Redesigning a minibinder against L-ectoine synthase

The starting design was a 94-residue helical minibinder that lay across a loop-rich surface of bacterial L-ectoine synthase. Every structure and binding outcome here came from computer prediction, and none was measured.

Starting binder: LERLRRRARGFEEDARMYAEWILDVLELAESERAFRYLAIEMPFAEALIRKYFRILDEIEGSVDREVVRELRRELRSLERRVRAYRREEERRRR

Target: MSASEKRYAVADFAEIVPVPCPCGMSRRAFLAESEGRASFHVVEIRKDARKHYHRSHMEIYYVLEGAGTLEADNETIPLSPGKSVLIKEFCRHRAVGNLKIVNVSIPSFDPEDEWFD

Folding the sequences together gives this model.
């Protein structure tokens, strides 16, 4: 697909190749098209990933399906469809359960910006 | 890759999870369609591979070093494929 001069971008997530992540599978869009300003992820959580934090981006979760919890610093937050959470830089977090979520990274996701205690 | 996955099953939980993650991506890249997506549509593919090398460095002392060495070999091969493909795409785009 050639580069576009359009002032919008479209992603059909049914057509996106899922890529394995520590938590399960992730489909990602808009990394290049936003010029690094944000990336939009649909994540299927199937594994209990290690609690982690980011130094240079925030994340917004929106729960599409399933149930579980989000460990955020020293708190445990119930997750169910319609729940949304803003996770700021340095917040230690870990999603637990069988969940499908939207995860928006601001700015765009950088896999090297993942840190552990 | 199947042999490496079997050998990684014996790793302690955190190391196993990371080895399985790396193996999942290596297996994904065996498909031409998925590889092209990884190399082009994921502009952070090289950064992801660098993260994998760091993970292998972190777990090397606590797991079977032969498995780590083989995973590094596979990752270097993937890294070369990604770089070559991106260079080819850049030439075509010009």
């Amino acid at each position: 697909m050639s580069a576009s001069e359009k002032r919008y971008a479209v992603a059909d997530f049914a057509e996106i190749v899922p890529v394995p992540c520590p938590c399960g599978m992730s489909r990602r869009a808009f990394l290049a098209e936003s010029e690094g300003r944000a990336s939009f992820h649909v994540v299927e959580i199937r594994k209990d990933a290690r609690k982690h934090y980011h130094r240079s981006h925030m994340e917004i979760y929106y729960v599409l399906e399933g149930a579980g919890t989000l460990e955020a610093d020293n708190e445990t937050i119930p997750l169910s469809p319609g729940k949304s959470v803003l996770i700021k830089e340095f917040c230690r977090h870990r999603a637990v359960g069988n969940l499908k979520i939207v995860n928006v990274s601001i700015p765009s996701f950088d896999p090297e910006d993942e840190w552990f205690d | 890759l199947e042999r490496l996955r079997r050998r990684a099953r014996g790793f302690e939980e955190d190391a196993r999870m990371y080895a399985e993650w790396i193996l999942d991506v290596l297996e994904l890249a065996e498909s031409e369609r998925a590889f092209r997506y990884l190399a082009i549509e994921m502009p952070f593919a090289e950064a992801l591979i660098r993260k994998y090398f760091r993970i292998l460095d972190e777990i090397e002392g606590s797991v079977d070093r032969e498995v780590v060495r083989e995973l590094r070999r596979e990752l270097r091969s993937l890294e070369r494929r990604v770089r070559a493909y991106r260079r080819e795409e850049e030439r075509r785009r010009r």

On the binder's helix 2, W21, D24, V25 and L28 covered the target's V19 to P22 loop, with D24 also pairing with target K47. Binder Y37 (helix 3) and M42 closed around target V19, while binder F44, in the loop before helix 4, nestled against target R28, L31, F109 and P111. Helix 4 offered R50, K51 and R54 to the target's acidic E112 and E114. Both chains had an R50, so watch the labels.

Each trial made replacements in the template, meaning the best design up to that point.

Trial 1. Predicted binding after Y18K+W21Y+K51R deteriorated sharply. In the template, Y18 had grazed target R50 and F116, W21 had covered target P20 to P22, and K51 had paired with target E114. The variant could not be placed reliably. Lysine near target R50 may have been repelled, but no replacement could be singled out, and none was kept.

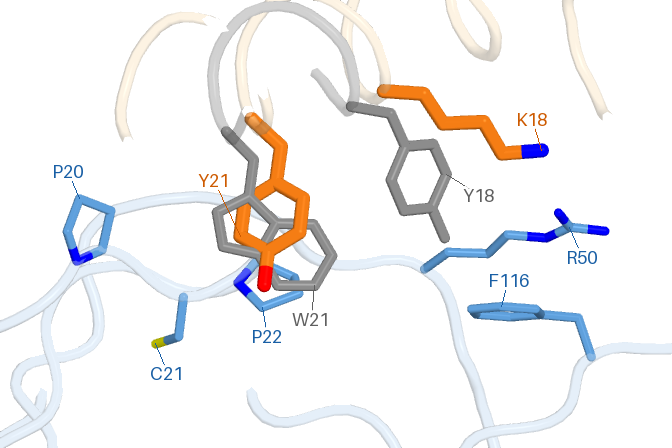
W21Y and Y18K near target P20 to P22, R50 and F116, with old side chains gray, new ones orange and target residues blue. In every panel, a dashed line is a polar contact in that particular model; the text goes by what most predictions agree on, which may be fewer bonds.

Trial 2. The Y18S+W21Y variant was predicted to bind more tightly than the template. The small S18 hydrogen-bonded to target R50, while Y21 stayed against target C21 and P22 but gave up tryptophan's contacts with P20. Binder D14 now reached target R50, and M17 reached target D48 and A49, suggesting that reduced bulk let helix 2 settle closer. Both replacements entered the template.

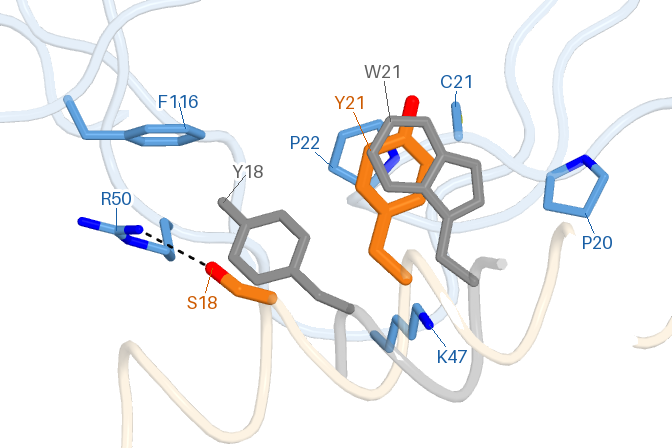
W21Y and Y18S with target P20 to P22, K47, R50 and F116.

Trial 3. Set against the template, S18N was inferior in modelled binding. Serine's hydrogen bond to target R50 gave way to a glancing touch, although binder D14 gained a salt bridge to that arginine. The longer amide presumably fitted the gap less well than a short hydroxyl, and S18 stayed.

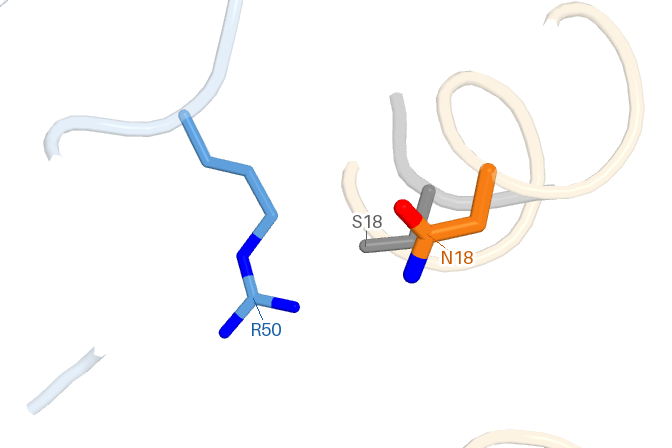
S18N beside target R50.

Trial 4. Here's what Y37L did: it left predicted affinity about unchanged. The tyrosine on helix 3 had spanned target V17 and V19, whereas leucine reached only V17. A smaller hydrophobic group seemed sufficient, perhaps because other binder residues also covered V19. The template kept Y37.

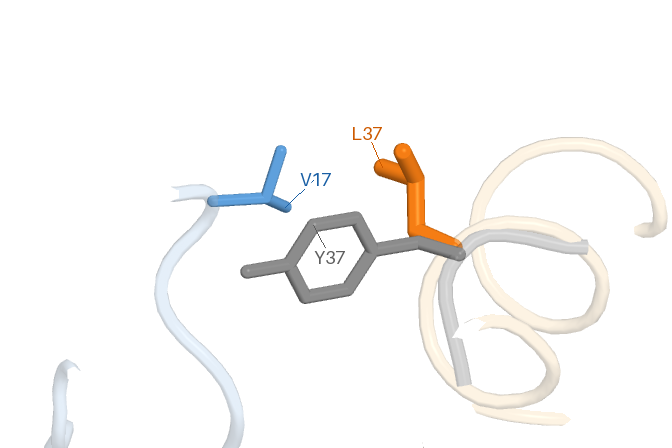
Y37L near target V17, with the old binder overlaid on the new pose.

Trial 5. Flagging Y21V+Y37R+E58R: predicted to be far looser than the template. No dependable pose emerged. The replacements removed a ring from target C21 and P22, put a charge where tyrosine had met target V17 and V19, and reversed the helix 4 charge that paired with target R50. Any of these could have hurt, and all were dropped.

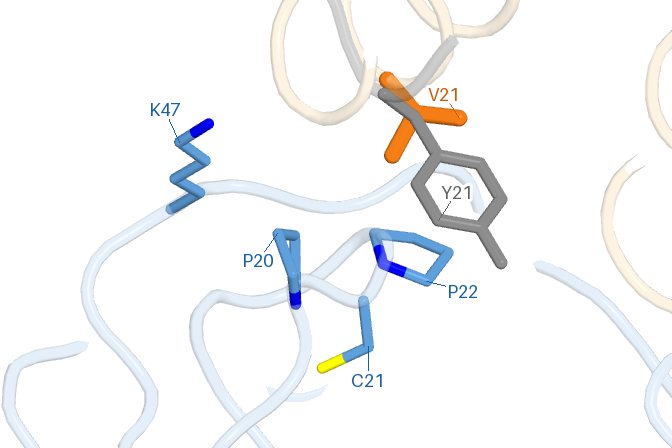
Y21V with target P20 to P22 and K47.

Trial 6. When binding was computed for M17H, the variant held the target less strongly than the template. Methionine on helix 2 had stretched along target D48, A49 and R50. Histidine engaged only D48, albeit with a hydrogen bond to its backbone. That bond apparently could not make up for the flexible chain's wider coverage, so M17 remained.

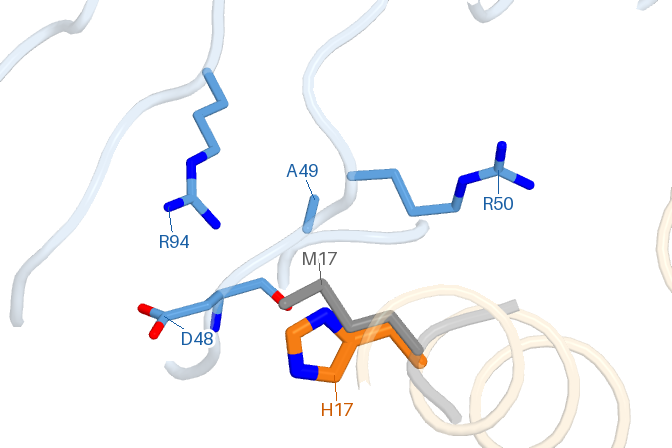
M17H with target D48, A49, R50 and R94.

Trial 7. Modelled binding after I55Y remained comparable. On helix 4, tyrosine preserved isoleucine's contact with target F116 and added a hydrogen bond to target E114. Meanwhile, binder Y21 gained a bond to the backbone of target R50 but left target C21. The extra polar contacts brought no clear benefit, and I55 was retained.

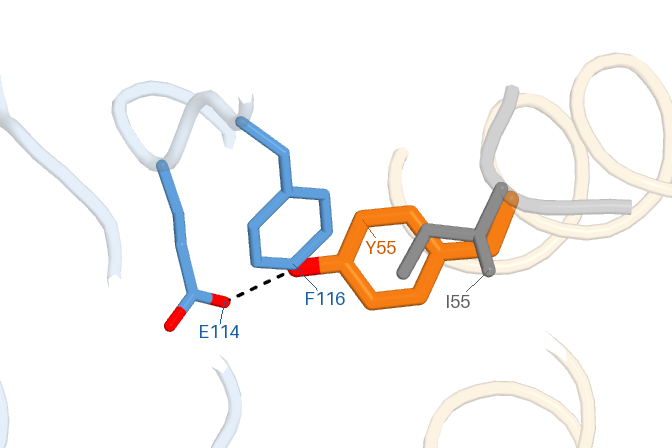
I55Y beside target E114 and F116.

Trial 8. Taken alone, L38A was predicted to bind far less tightly than the template. This helix 3 leucine had no persistent contact with the target, and the variant had no trustworthy pose, so contacts did not explain the result. L38, which was kept, may have supported the binder's own fold.

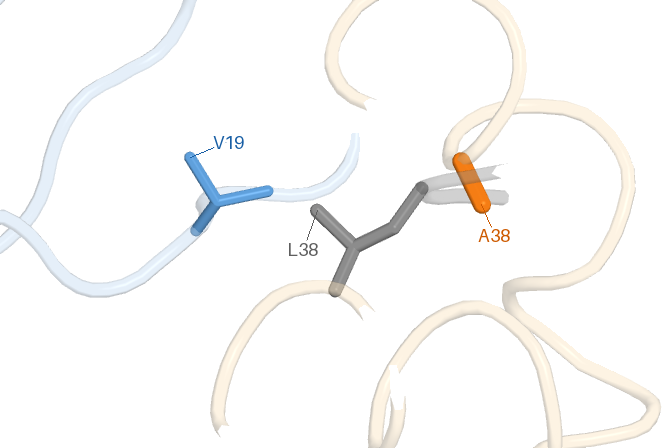
L38A with target V19.

Trial 9. Compared with the template, A47S was indistinguishable in predicted binding. Both alanine and serine rested against target P111 from helix 4. The site appeared to accept a hydroxyl on a small side chain without rewarding it, and the template was unchanged.

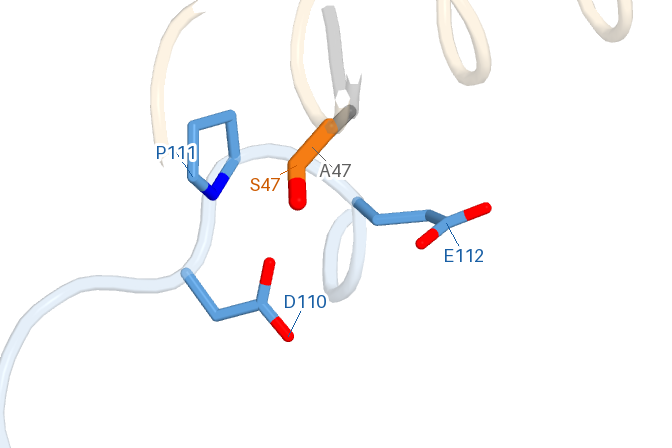
A47S with target D110, P111 and E112.

Trial 10. What M17Y did was lower predicted affinity steeply. Methionine had fitted along target D48, A49 and R50, but with tyrosine the complex had no well-defined arrangement. A large, rigid ring was plausibly too awkward for that stretch of loop, and it was not adopted.

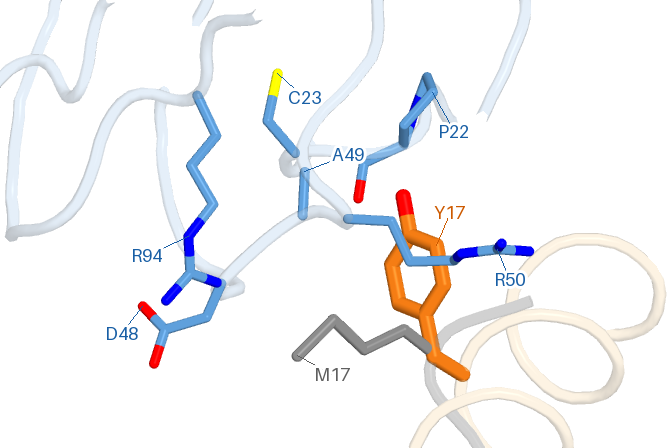
M17Y amid target P22, C23, D48 to R50 and R94.

Trial 11. Flagging M17Q: probably looser than the template, by prediction. Glutamine traded methionine's packing for hydrogen bonds to the backbone of target D48 and R50, and binder S18 lost its bond to that arginine. As glutamine is similar in length and also flexible, methionine's nonpolar character seemed to matter as well as its shape. M17 stayed.

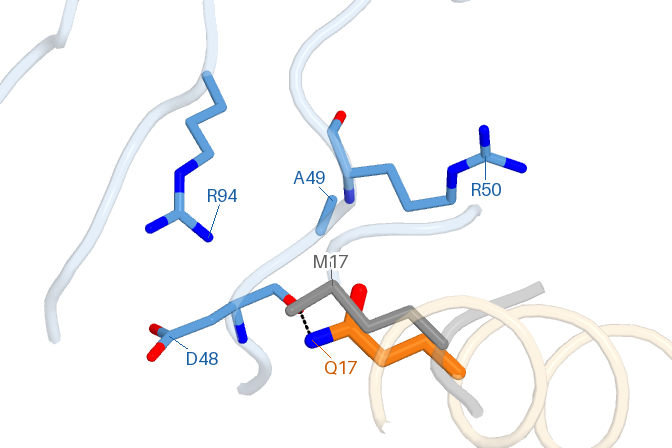
M17Q with target D48, A49, R50 and R94.

Trial 12. Assessed for binding, M17Y+Y21R was predicted to engage less strongly than the template. Y17 only brushed target D48, giving up methionine's broad contact, and R21 kept target P22 but lost C21. The setback was milder than with M17Y alone, for reasons the contacts left unclear. Neither replacement was carried forward.

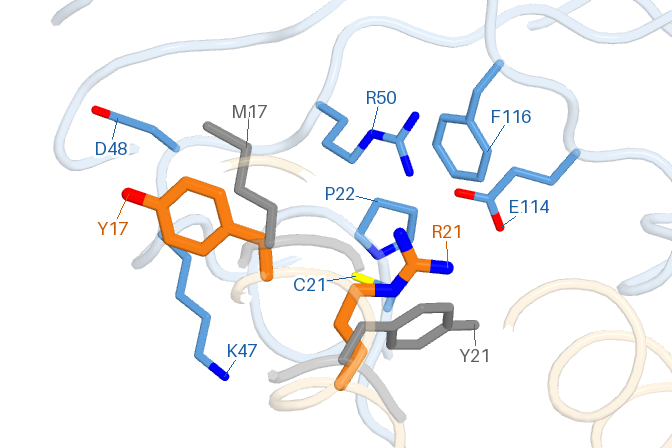
M17Y and Y21R near target C21, P22, K47, D48 and R50.

Trial 13. Computed binding after R50E in the binder deteriorated. The helix 4 arginine had lain against target E112 in a salt bridge, and glutamate put two negative charges together instead. Binder A47, R54 and I55 also lost contact with target P111, W115 and F116, respectively, as though repulsion had eased the helix away. The arginine was kept.

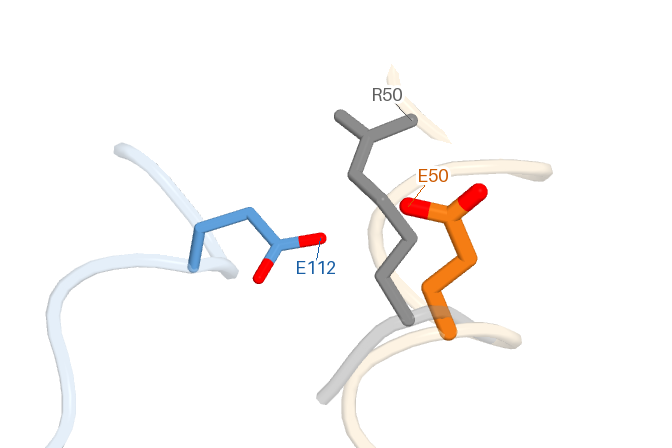
Binder R50E beside target E112.

Trial 14. Taken as a set, A34P+Y52M+E58D was expected to bind far more tightly than the template. D58 maintained glutamate's salt bridge to target R50 on a shorter side chain. Positions 34 (helix 3) and 52 (helix 4) had no lasting target contact before or after. The contacts thus did not explain the gain, which might have reflected better internal packing or a less mobile salt bridge. All three joined the template, with no way to divide the credit.

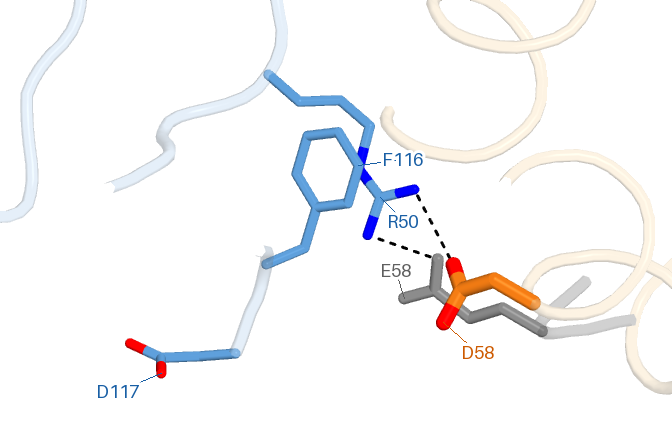
E58D with target R50, F116 and D117.

Trial 15. Set against this new template, S18D+Y21W+L28F was indistinguishable in modelled binding. D18 formed a salt bridge with target R50, W21 bonded to the backbone of target P20, and F28 added target V17 to leucine's contacts. Binder D14 also paired with target R50, but D58 lost its bridge, suggesting that the acids competed for one arginine. Gains and losses may have cancelled, and the template stood.

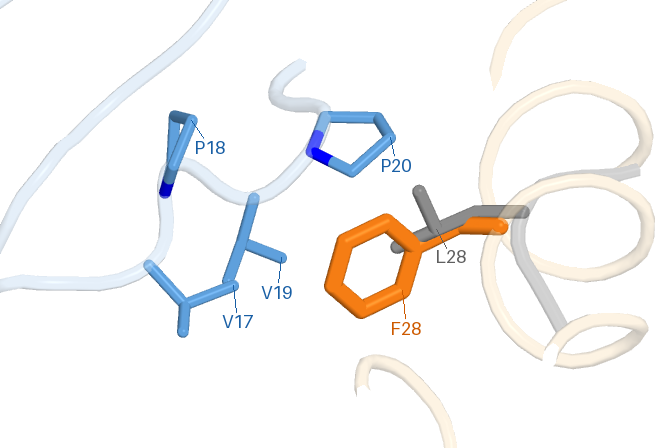
L28F along target V17 to P20.

Trial 16. Here's what S18R+F44E did: it lowered predicted affinity. R18 placed a positive charge beside target R50, where serine had hydrogen-bonded, and binder M17 slipped off target D48 and A49. E44 gained a salt bridge to target R28 but put a carboxylate against nonpolar L31, F109 and P111. Either mismatch could have been responsible, and both replacements were discarded.

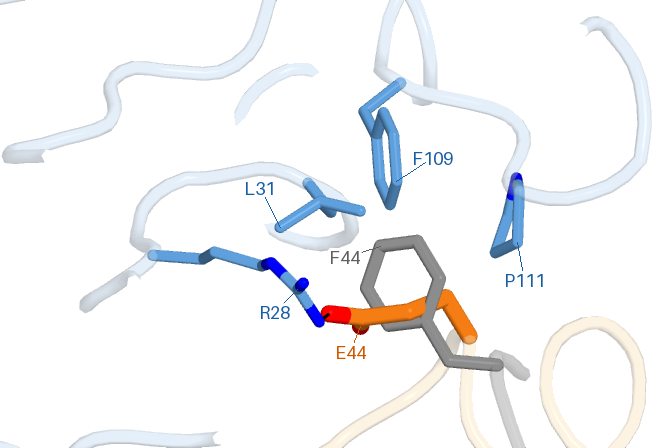
F44E among target R28, L31, F109 and P111.

Trial 17. Flagging D14Y+K51R: modelled as much looser than the template. Y14 added a hydrogen bond to target R50, while R51 kept the bridge to target E114 and reached target P22. However, binder M17 and S18 both lost their hold on target R50, so the new contacts may have displaced more useful ones. K51R had also featured in trial 1 but was not isolated in either case. The template was unchanged.

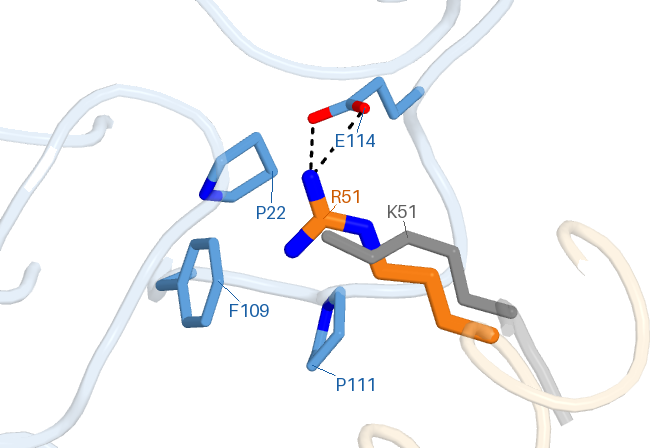
K51R with target P22, F109, P111 and E114.

Trial 18. When binding was computed for L28W, the variant held the target more strongly than the template. From helix 2, tryptophan preserved leucine's packing against target V19 and P20 and added a hydrogen bond to the backbone of target P18. Binder R33 also gained contact with target V17. The indole likely suited this loop by combining a broad nonpolar face with an NH donor, which leucine and phenylalanine lack. W28 entered the template.

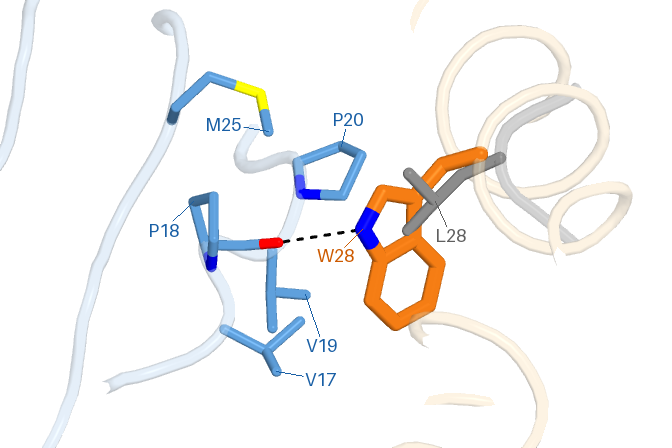
L28W with target V17 to P20 and M25.

Trial 19. Predicted binding after M17F+W28K deteriorated greatly. F17 touched target D48 but not A49 or R50, and binder S18 lost its hydrogen bond. K28 retained target P20 while losing V19 and the bond to P18. Two parts of helix 2's grip seemed to weaken together, and neither replacement was kept.

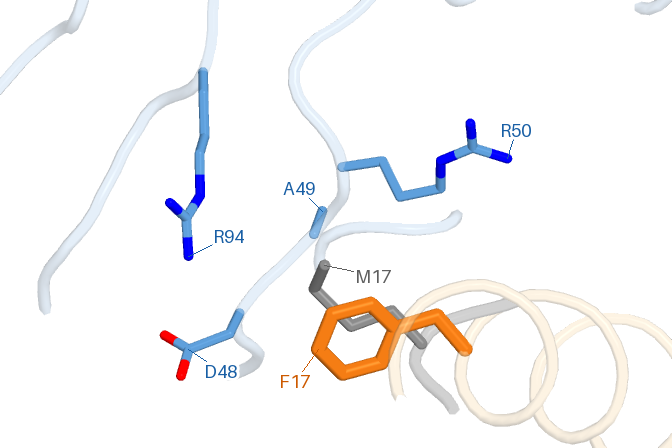
M17F with target D48, A49, R50 and R94.

The best design came from trial 18 and carried Y18S+W21Y+L28W+A34P+Y52M+E58D. Its interface was modelled with confidence, and its predicted binding was far better than that of the starting design.

Final binder: LERLRRRARGFEEDARMSAEYILDVLEWAESERPFRYLAIEMPFAEALIRKMFRILDDIEGSVDREVVRELRRELRSLERRVRAYRREEERRRR

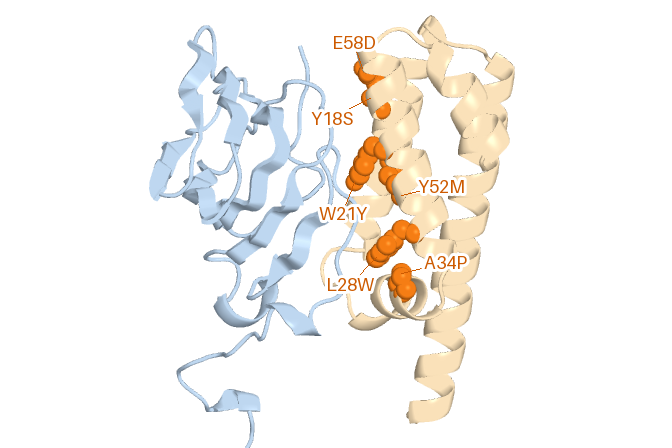
The final complex, with the target pale blue, the binder pale orange and side chains that differ from the start as orange spheres.

So what did this target want? Along its V17 to P22 loop, the predictions favored nonpolar cover from the binder: a ring at 21, tryptophan at 28 with its backbone hydrogen bond, and tyrosine or leucine at 37. Around target D48 to R50, they favored methionine at binder position 17, a small hydrogen-bonding serine at 18 and an acid at 58. Histidine, glutamine and tyrosine each fared worse at 17, even where they added hydrogen bonds.

Elsewhere, the favored designs kept binder F44 against target L31, F109 and P111, a small residue at 47, and positive charges at 50, 51 and 54 facing target E112 and E114. They also kept L38, despite its lack of steady target contact, and benefited from A34P+Y52M+E58D as a group. The predictions argued against an acid at binder 50 and, less certainly because those replacements came in combinations, against positive charges near target R50 or charged side chains on the target's nonpolar patches.